The target was protein FAM136A from Polarella glacialis.

Target sequence: MDDVQKFTKLVEDLQSRVQVQMLPSEKKMAQCALDCYNVPTDYNAVHRCVEGCQNQMQQVAKRVSGEFESLQGSVQACQQSVIKRLEPKFENARSDPEAQKALTVEFENGARRCIKDAEPLLGEMEARVKNILR

Starting binder: DPKRIFRIQFLLGQLQAELILSGKLPKGEIEEIFDKAMEKFKEDEDEEEVMEEFEKIIEKYQK

Predicted structure:
């Protein structure tokens, strides 16, 4: 659990930095929308202009959230492969409480390894996010 | 919420392993239970509800 708590904190910190880095893009979206009202001669034209501004921001946000979704998917897949590797041992353990205990520890160690292997990916992820927000 | 998803994923994985060790359900059904729990968390973000539902399944099959 300490490794999971550490990783969770690292992801929280990255999310907080990304939220701050999003603010210039949010400001651009707000100014884009505000500018739509400078020539308010047609309600539908203004509304379409505002939607265009919002859509641009939505695409940026989707790319950023996609990075976090990809990270989650990678860790999940790694964790599931640990379970798959342990499956042959589970049948031998069903009548043996000590073997069950050992396999629980083995799963936890494998799942922690998945987390530790994901830590160095956070720097590359942050770099990709900064490029998205450039 | 990326901060809670990794915790719930780890905890559900521990419960999944426990359920497999019970030997009372087919592997495909257990995998489906895990997948549904993860999908429910992604939709509702209610960690306590998802954990309670999974733990009730384990209690049912440990008797």
């Amino acid at each position: 659990m300490d490794d999971v708590q550490k990783f969770t904190k690292l992801v929280e910190d990255l999310q907080s930095r990304v939220q701050v880095q999003m603010l210039p893009s949010e400001k651009k979206m707000a100014q884009c929308a505000l500018d739509c009202y400078n020539v308010p001669t047609d309600y539908n034209a203004v509304h379409r202009c505002v939607e265009g501004c919002q859509n641009q921001m939505q695409q940026v946000a989707k790319r950023v959230s996609g990075e976090f979704e990809s990270l989650q998917g990678s860790v999940q897949a790694c964790q599931q492969s640990v379970i798959k590797r342990l499956e042959p041992k589970f049948e031998n353990a069903r009548s043996d409480p000590e073997a069950q205990k050992a396999l629980t520890v083995e799963f936890e160690n494998g799942a922690r390894r998945c987390i530790k292997d994901a830590e160095p990916l956070l720097g590359e992820m942050e770099a990709r996010v900064k490029n998205i927000l450039r | 919420d990326p901060k809670r998803i990794f915790r719930i994923q780890f905890l559900l994985g521990q419960l999944q392993a426990e359920l497999i060790l019970s030997g009372k359900l087919p592997k495909g059904e257990i995998e489906e239970i895990f997948d549904k729990a993860m999908e429910k968390f992604k939709e509702d973000e209610d960690e306590e509800e998802v954990m309670e539902e999974f733990e009730k399944i384990i209690e049912k099959y440990q008797k």

All structures and binding effects here are model predictions, and experiments might show otherwise.

The first round's call for p.Gln16Glu was that predicted binding went down. In the binder's first helix, Gln16 had hydrogen-bonded to target Gln80 and rested against Ile83. The variant could not be placed reliably, though a charge beside greasy Ile83 may have been unwelcome.

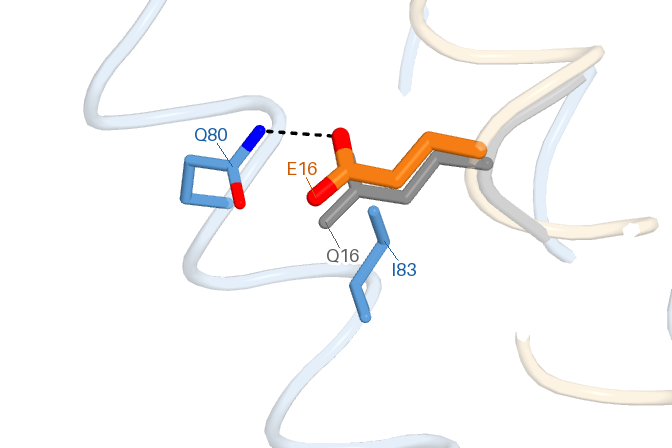
p.Gln16Glu near target Gln80 and Ile83, with the old side chain gray, the new one orange and target residues blue. Only one of the repeated predictions is pictured each time, with dashes for its possible hydrogen bonds; the text follows the consensus of the predictions, so the two can differ.

Checked together in silico, p.Phe10Asn and p.Leu21Glu looked like a major downgrade. On the first helix, Phe10 had covered target Val4, Ala111 and Arg112, while Leu21 met Phe90 and Gln100. No trustworthy pose emerged. Both replacements made hydrophobic contact residues polar, so either could have been responsible.

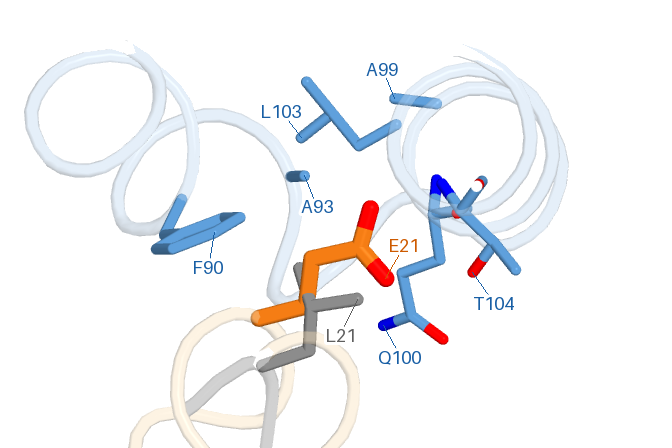
p.Leu21Glu, laid onto the earlier pose, near target Phe90, Gln100 and Leu103.

When it came to p.Ile5Tyr, modelled binding got much worse. Ile5, early in the first helix, had leaned on target Gln72. The ring may have been too bulky there, but the variant's placement was too uncertain to tell.

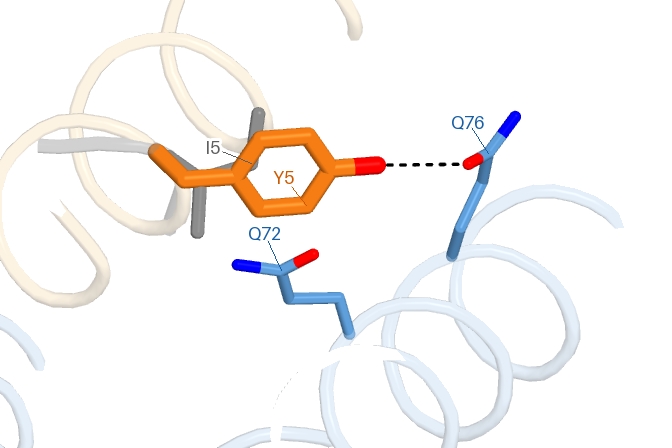
p.Ile5Tyr beside target Gln72 and Gln76.

For p.Pro2Ile, the predicted outcome was a loss of affinity. Pro2, in the binder's opening loop, had touched target Gln15 and Phe68. The model found no convincing arrangement with isoleucine; perhaps proline's rigidity had helped set up the helix.

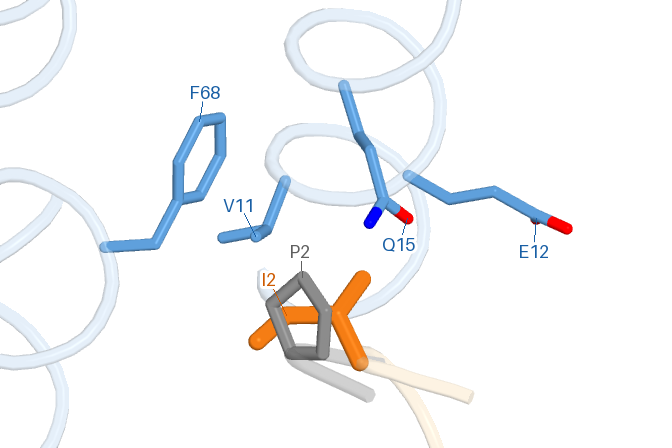
p.Pro2Ile near target Gln15 and Phe68.

In terms of binding, p.Arg7Glu was predicted to make the binder far superior to the template. Arg7 in the first helix had only grazed target Val4 and Thr8, whereas glutamate settled against Val4 and Gln5. The shorter side chain presumably fitted better, and a negative charge can suit the start of a helix, where these target residues lay. This variant became the template.

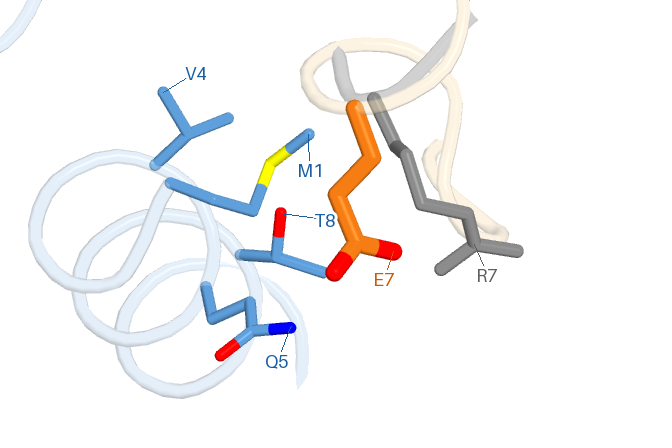
p.Arg7Glu with target Met1, Val4, Gln5 and Thr8.

The next replacement was p.Gln9Thr, and severe impairment of computed binding followed. Gln9 in the first helix had hydrogen-bonded to target Gln72, made a backbone hydrogen bond to Gln79, and lain against Val75 and Gln76. Threonine kept all but Val75. Binder Lys3 gained a salt bridge to target Glu12, but binder Glu7 left Val4 and Gln5, suggesting that the short, branched residue shifted the helix.

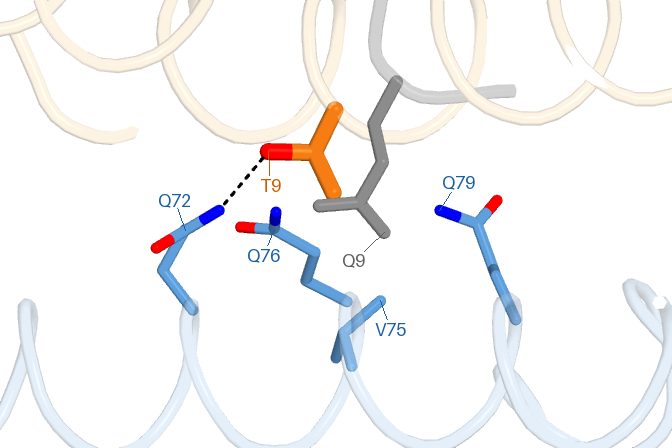
p.Gln9Thr among target Gln72, Val75, Gln76 and Gln79.

The call for p.Glu7Ala with p.Gly13Lys was that predicted binding fell sharply. Alanine removed the side chain that had met target Val4 and Gln5, while lysine added bulk mid-helix, where Gly13 had skimmed target Gln79, Ile83 and Phe107. No dependable pose resulted, and the effects could not be separated.

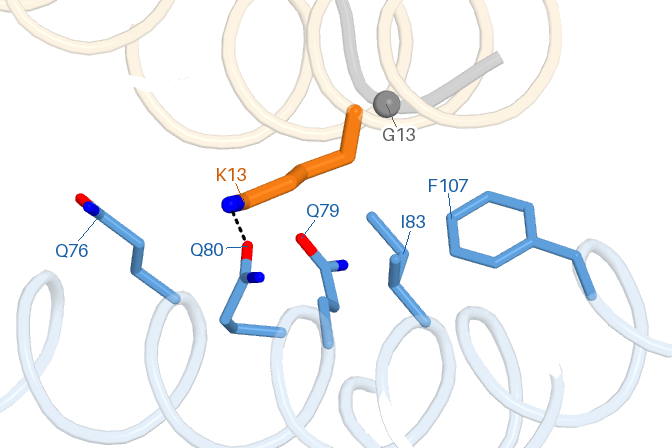
p.Gly13Lys near target Gln79, Ile83 and Phe107.

Run through the model, p.Gln9Leu looked like a downgrade. Leucine kept contact with target Val75, Gln76 and Gln79 but could not hydrogen-bond to Gln72, and binder Lys42, in the second helix, lost its bond to Gln72 too. Since threonine had kept position 9's bond and fared worse, glutamine's shape probably mattered alongside its polarity.

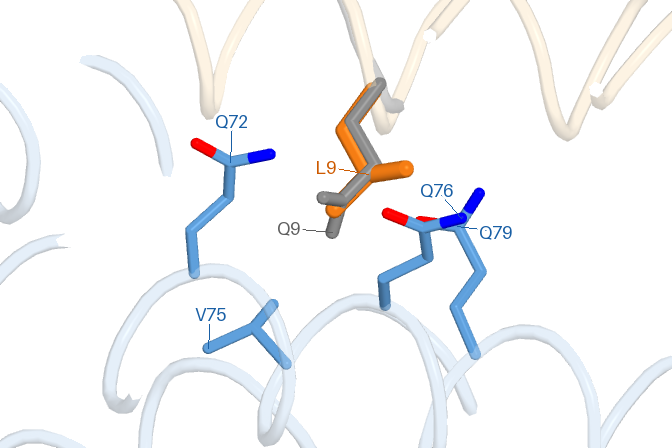
p.Gln9Leu with target Gln72, Val75, Gln76 and Gln79.

With p.Phe6Tyr, modelled binding got better. Phe6 in the first helix had nestled among target Phe7, Val11, Leu71, Gln72, Val75 and Ile115. Tyrosine eased away from Val11 and Leu71 but added a hydrogen bond to the Gln72 backbone, and binder Glu7 gained one to target Thr8. The hydroxyl plausibly gave the ring a polar anchor. The replacement joined the template.

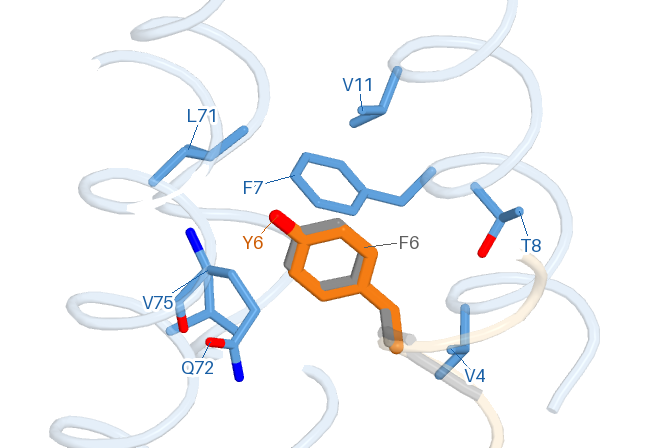
p.Phe6Tyr among target Phe7, Val11, Leu71, Gln72 and Val75.

For p.Tyr6Phe plus p.Gln16Arg, the predicted outcome was a large loss of affinity. The reversion gave up the bond to the target's Gln72 backbone, and Arg16 stayed on target Ile83 without bonding to Gln80. Binder Glu7 also lost its bond to Thr8. The previous round suggested that the reversion explained at least part of the drop.

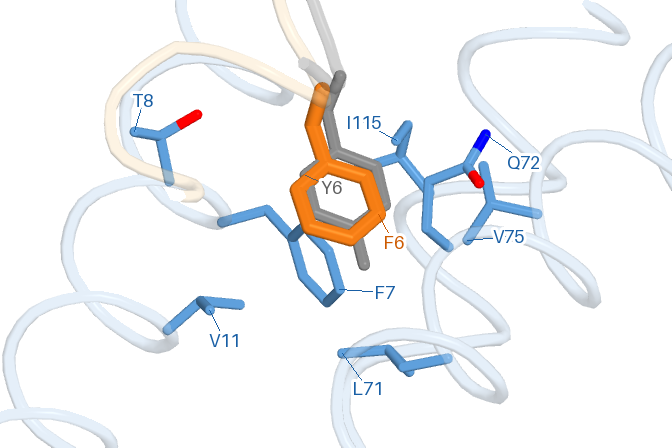
p.Tyr6Phe with target Phe7, Val11, Leu71, Gln72 and Val75.

Together, p.Tyr6His and p.Leu11Gly left the binder far inferior to the template in predicted binding. Histidine occupied the same pocket but missed target Ile115 and the Gln72 backbone bond. Glycine gave up Leu11's contact with target Met1 and may have loosened the first helix. Either could have contributed.

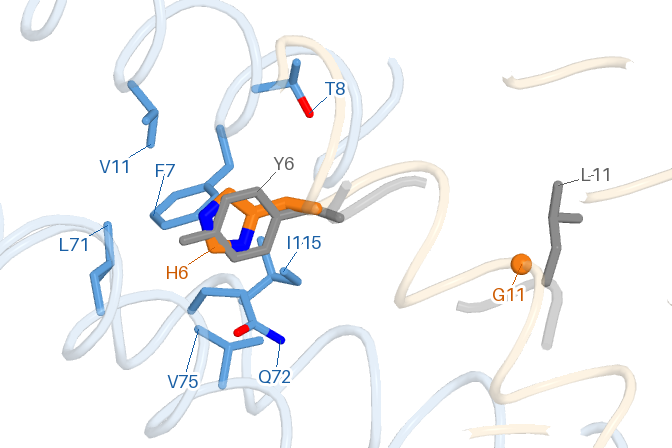
p.Tyr6His and p.Leu11Gly, with target Phe7, Gln72 and Ile115 among the residues drawn.

The binder was then changed by p.Gln9Gly and p.Asp35Trp, and computed binding was heavily impaired. Gly9 merely brushed target Gln79, and binder residues 6, 9 and 42 all lost their hydrogen bonds to target Gln72. On the second helix, Trp35 lay against target Gln76 and Gln80, where aspartate had hardly reached Gln76. Any benefit from that was not enough.

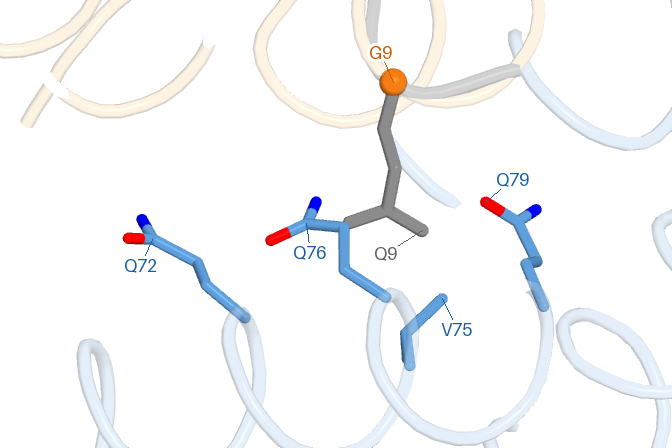
p.Gln9Gly near target Gln72, Val75, Gln76 and Gln79.

The call for p.Gly13Met was that predicted binding dropped. Unlike glycine, methionine pressed against target Gln76, Gln79, Gln80 and Phe107. However, binder Ile5 lost target Gln72, Tyr6 lost Ile115, and Glu7 lost its bond to Thr8. Bulk here probably wedged the helix out of position, which would also fit the lysine variant.

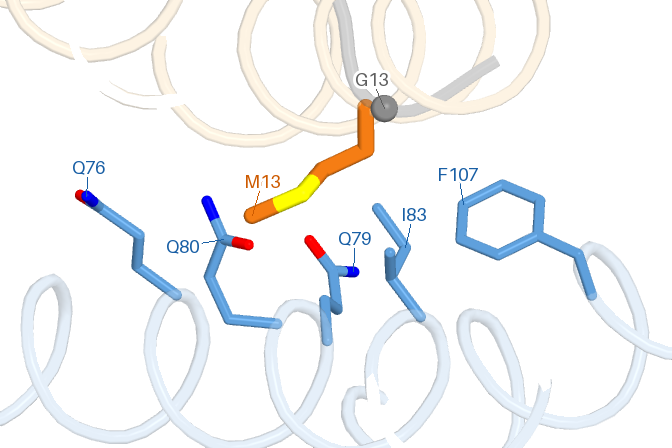
p.Gly13Met among target Gln76, Gln79, Gln80, Ile83 and Phe107.

Checked in silico, p.Ala17Val with p.Ser22Thr looked like an upgrade. Late in the first helix, Ala17 had touched target Phe90, whereas valine met Ile83 and Phe107. Position 22 only skimmed target Arg94 before and after. Better hydrophobic filling by valine was the likelier explanation, though it was not tested alone. Both replacements entered the template, despite binder Glu31 now sitting near the like-charged target Glu87.

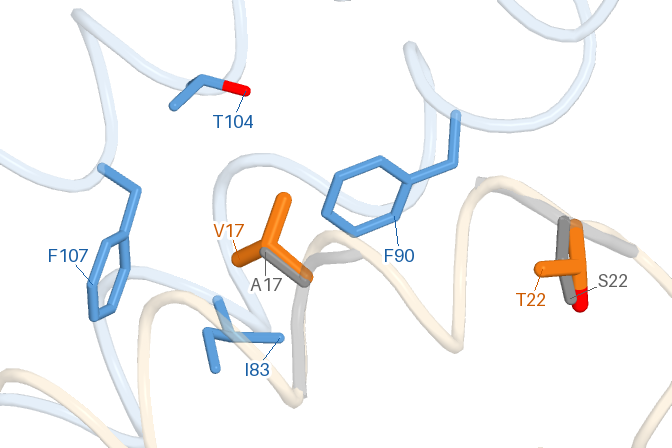
p.Ala17Val and p.Ser22Thr, with target Ile83, Phe90 and Phe107.

When it came to p.Glu7Ala with p.Lys42Gln, modelled binding got far worse. Glu7 had by now spanned target Met1, Val4, Gln5 and Thr8, hydrogen-bonding to the last, while alanine scarcely reached Val4. Gln42 preserved the lysine's bond to target Gln72. That pointed toward position 7, although losing the lysine's charge could also have mattered.

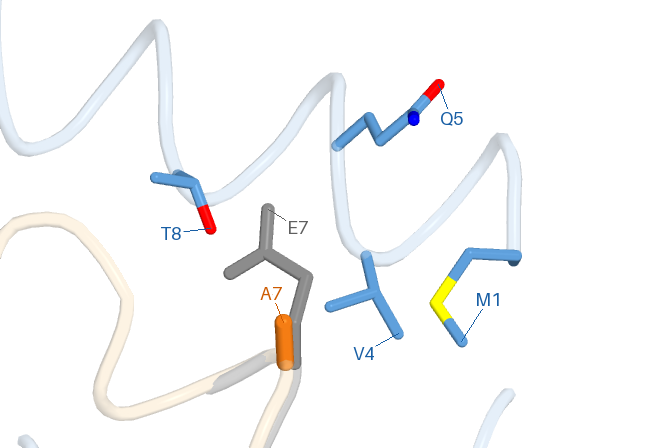
p.Glu7Ala beside target Met1, Val4, Gln5 and Thr8.

For p.Thr22Gln, the predicted outcome was essentially unchanged affinity. Both side chains had only glancing contact with target Arg94, as expected of a peripheral position. The template kept threonine.

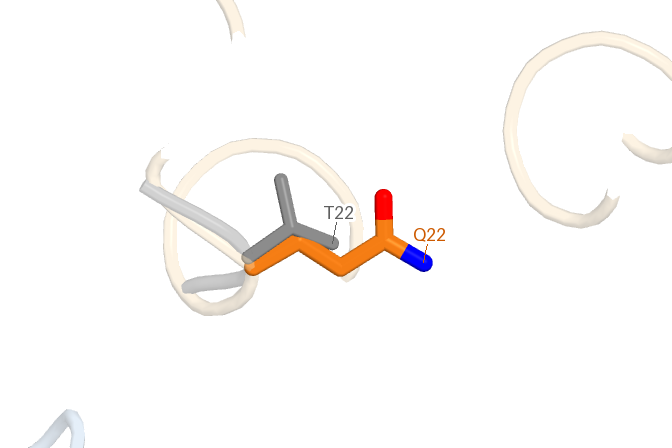
p.Thr22Gln, with no target residue close enough to draw.

By the model's estimate, p.Ile5Pro made binding inferior to the template's. Proline largely lost isoleucine's contact with target Gln72 and may have distorted the helix. Taken with the tyrosine result, this suggested a preference for a medium-sized aliphatic side chain.

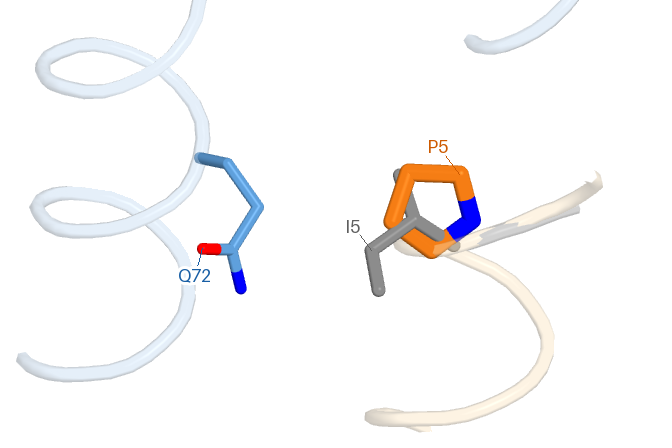
p.Ile5Pro next to target Gln72.

Another round brought p.Gln9Ile and p.Gln16Arg, and computed binding suffered badly. Ile9 kept target Gln76 and Gln79 but lost the bond to Gln72, while Arg16 this time retained both the Gln80 bond and the Ile83 contact. Binder Glu7 slipped off target Thr8, and Phe34 off Gln76. Branching near the backbone, as with threonine, may have hurt at position 9, but arginine's share remained unknown.

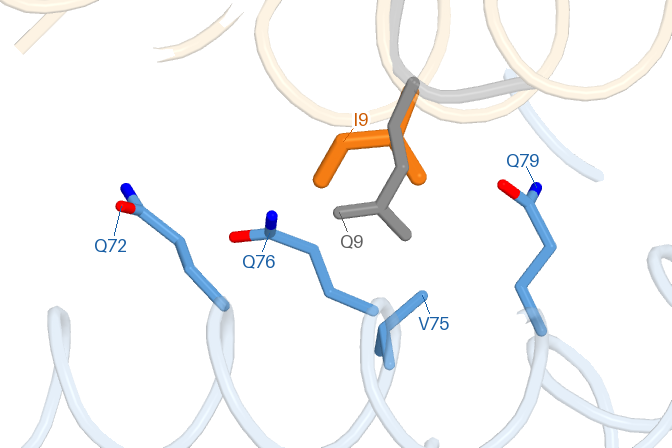
p.Gln9Ile among target Gln72, Val75, Gln76 and Gln79.

The call for p.Asp1Asn was that predicted binding stayed about flat. At the binder's tip, Asp1 had hydrogen-bonded to target Gln15. Asparagine instead bonded to the target's Phe68 backbone and touched Gln72, apparently an even trade, and the template kept aspartate.

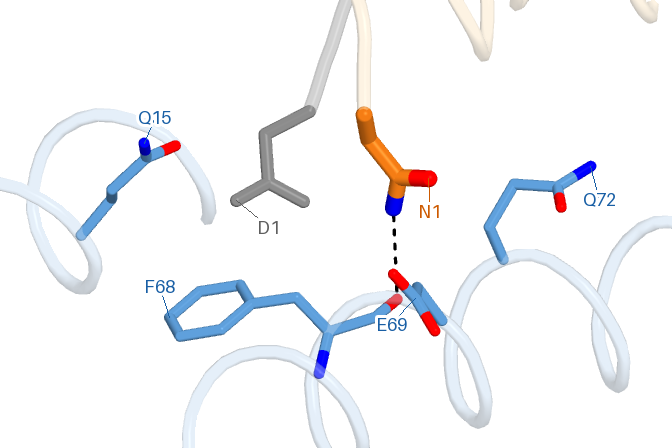
p.Asp1Asn near target Gln15, Phe68 and Gln72.

The best design carried p.Phe6Tyr, p.Arg7Glu, p.Ala17Val and p.Ser22Thr. It had a confidently modelled interface and far better predicted binding than the start.

Final binder: DPKRIYEIQFLLGQLQVELILTGKLPKGEIEEIFDKAMEKFKEDEDEEEVMEEFEKIIEKYQK

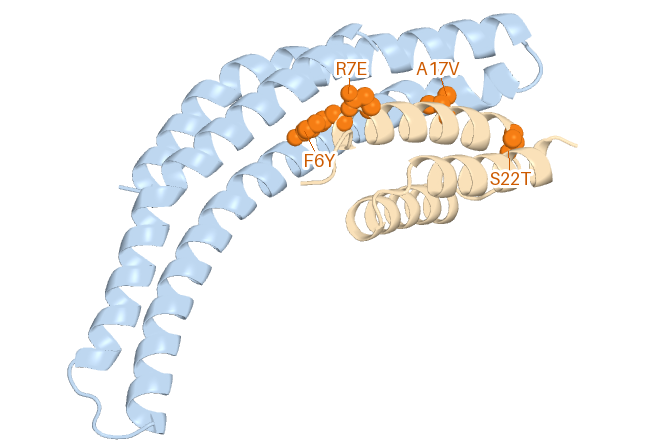
The final complex, with the target pale blue, the binder pale orange and side chains differing from the start as orange spheres.

Overall, the predictions favored an interface carried by the binder's first helix. They preferred tyrosine at 6, filling the pocket by target Phe7 and Val75 while bonding to the Gln72 backbone, and glutamate at 7, against the target's first few residues and Thr8. Glutamine was favored at 9 and 16, facing target Gln72, Gln79 and Gln80. Binder Pro2, Ile5 and Gly13 were best left alone. On evidence from paired replacements only, hydrophobic residues suited 10, 11, 17 and 21, including valine against target Ile83 and Phe107. Positions 1 and 22 tolerated the polar alternatives tried.

The predictions argued against bulk at 13, tyrosine or proline at 5, shortened or nonpolar side chains at 9, and charge at 16. Added local contact did not pay off when the bonds around target Gln72 or Thr8 were lost with it.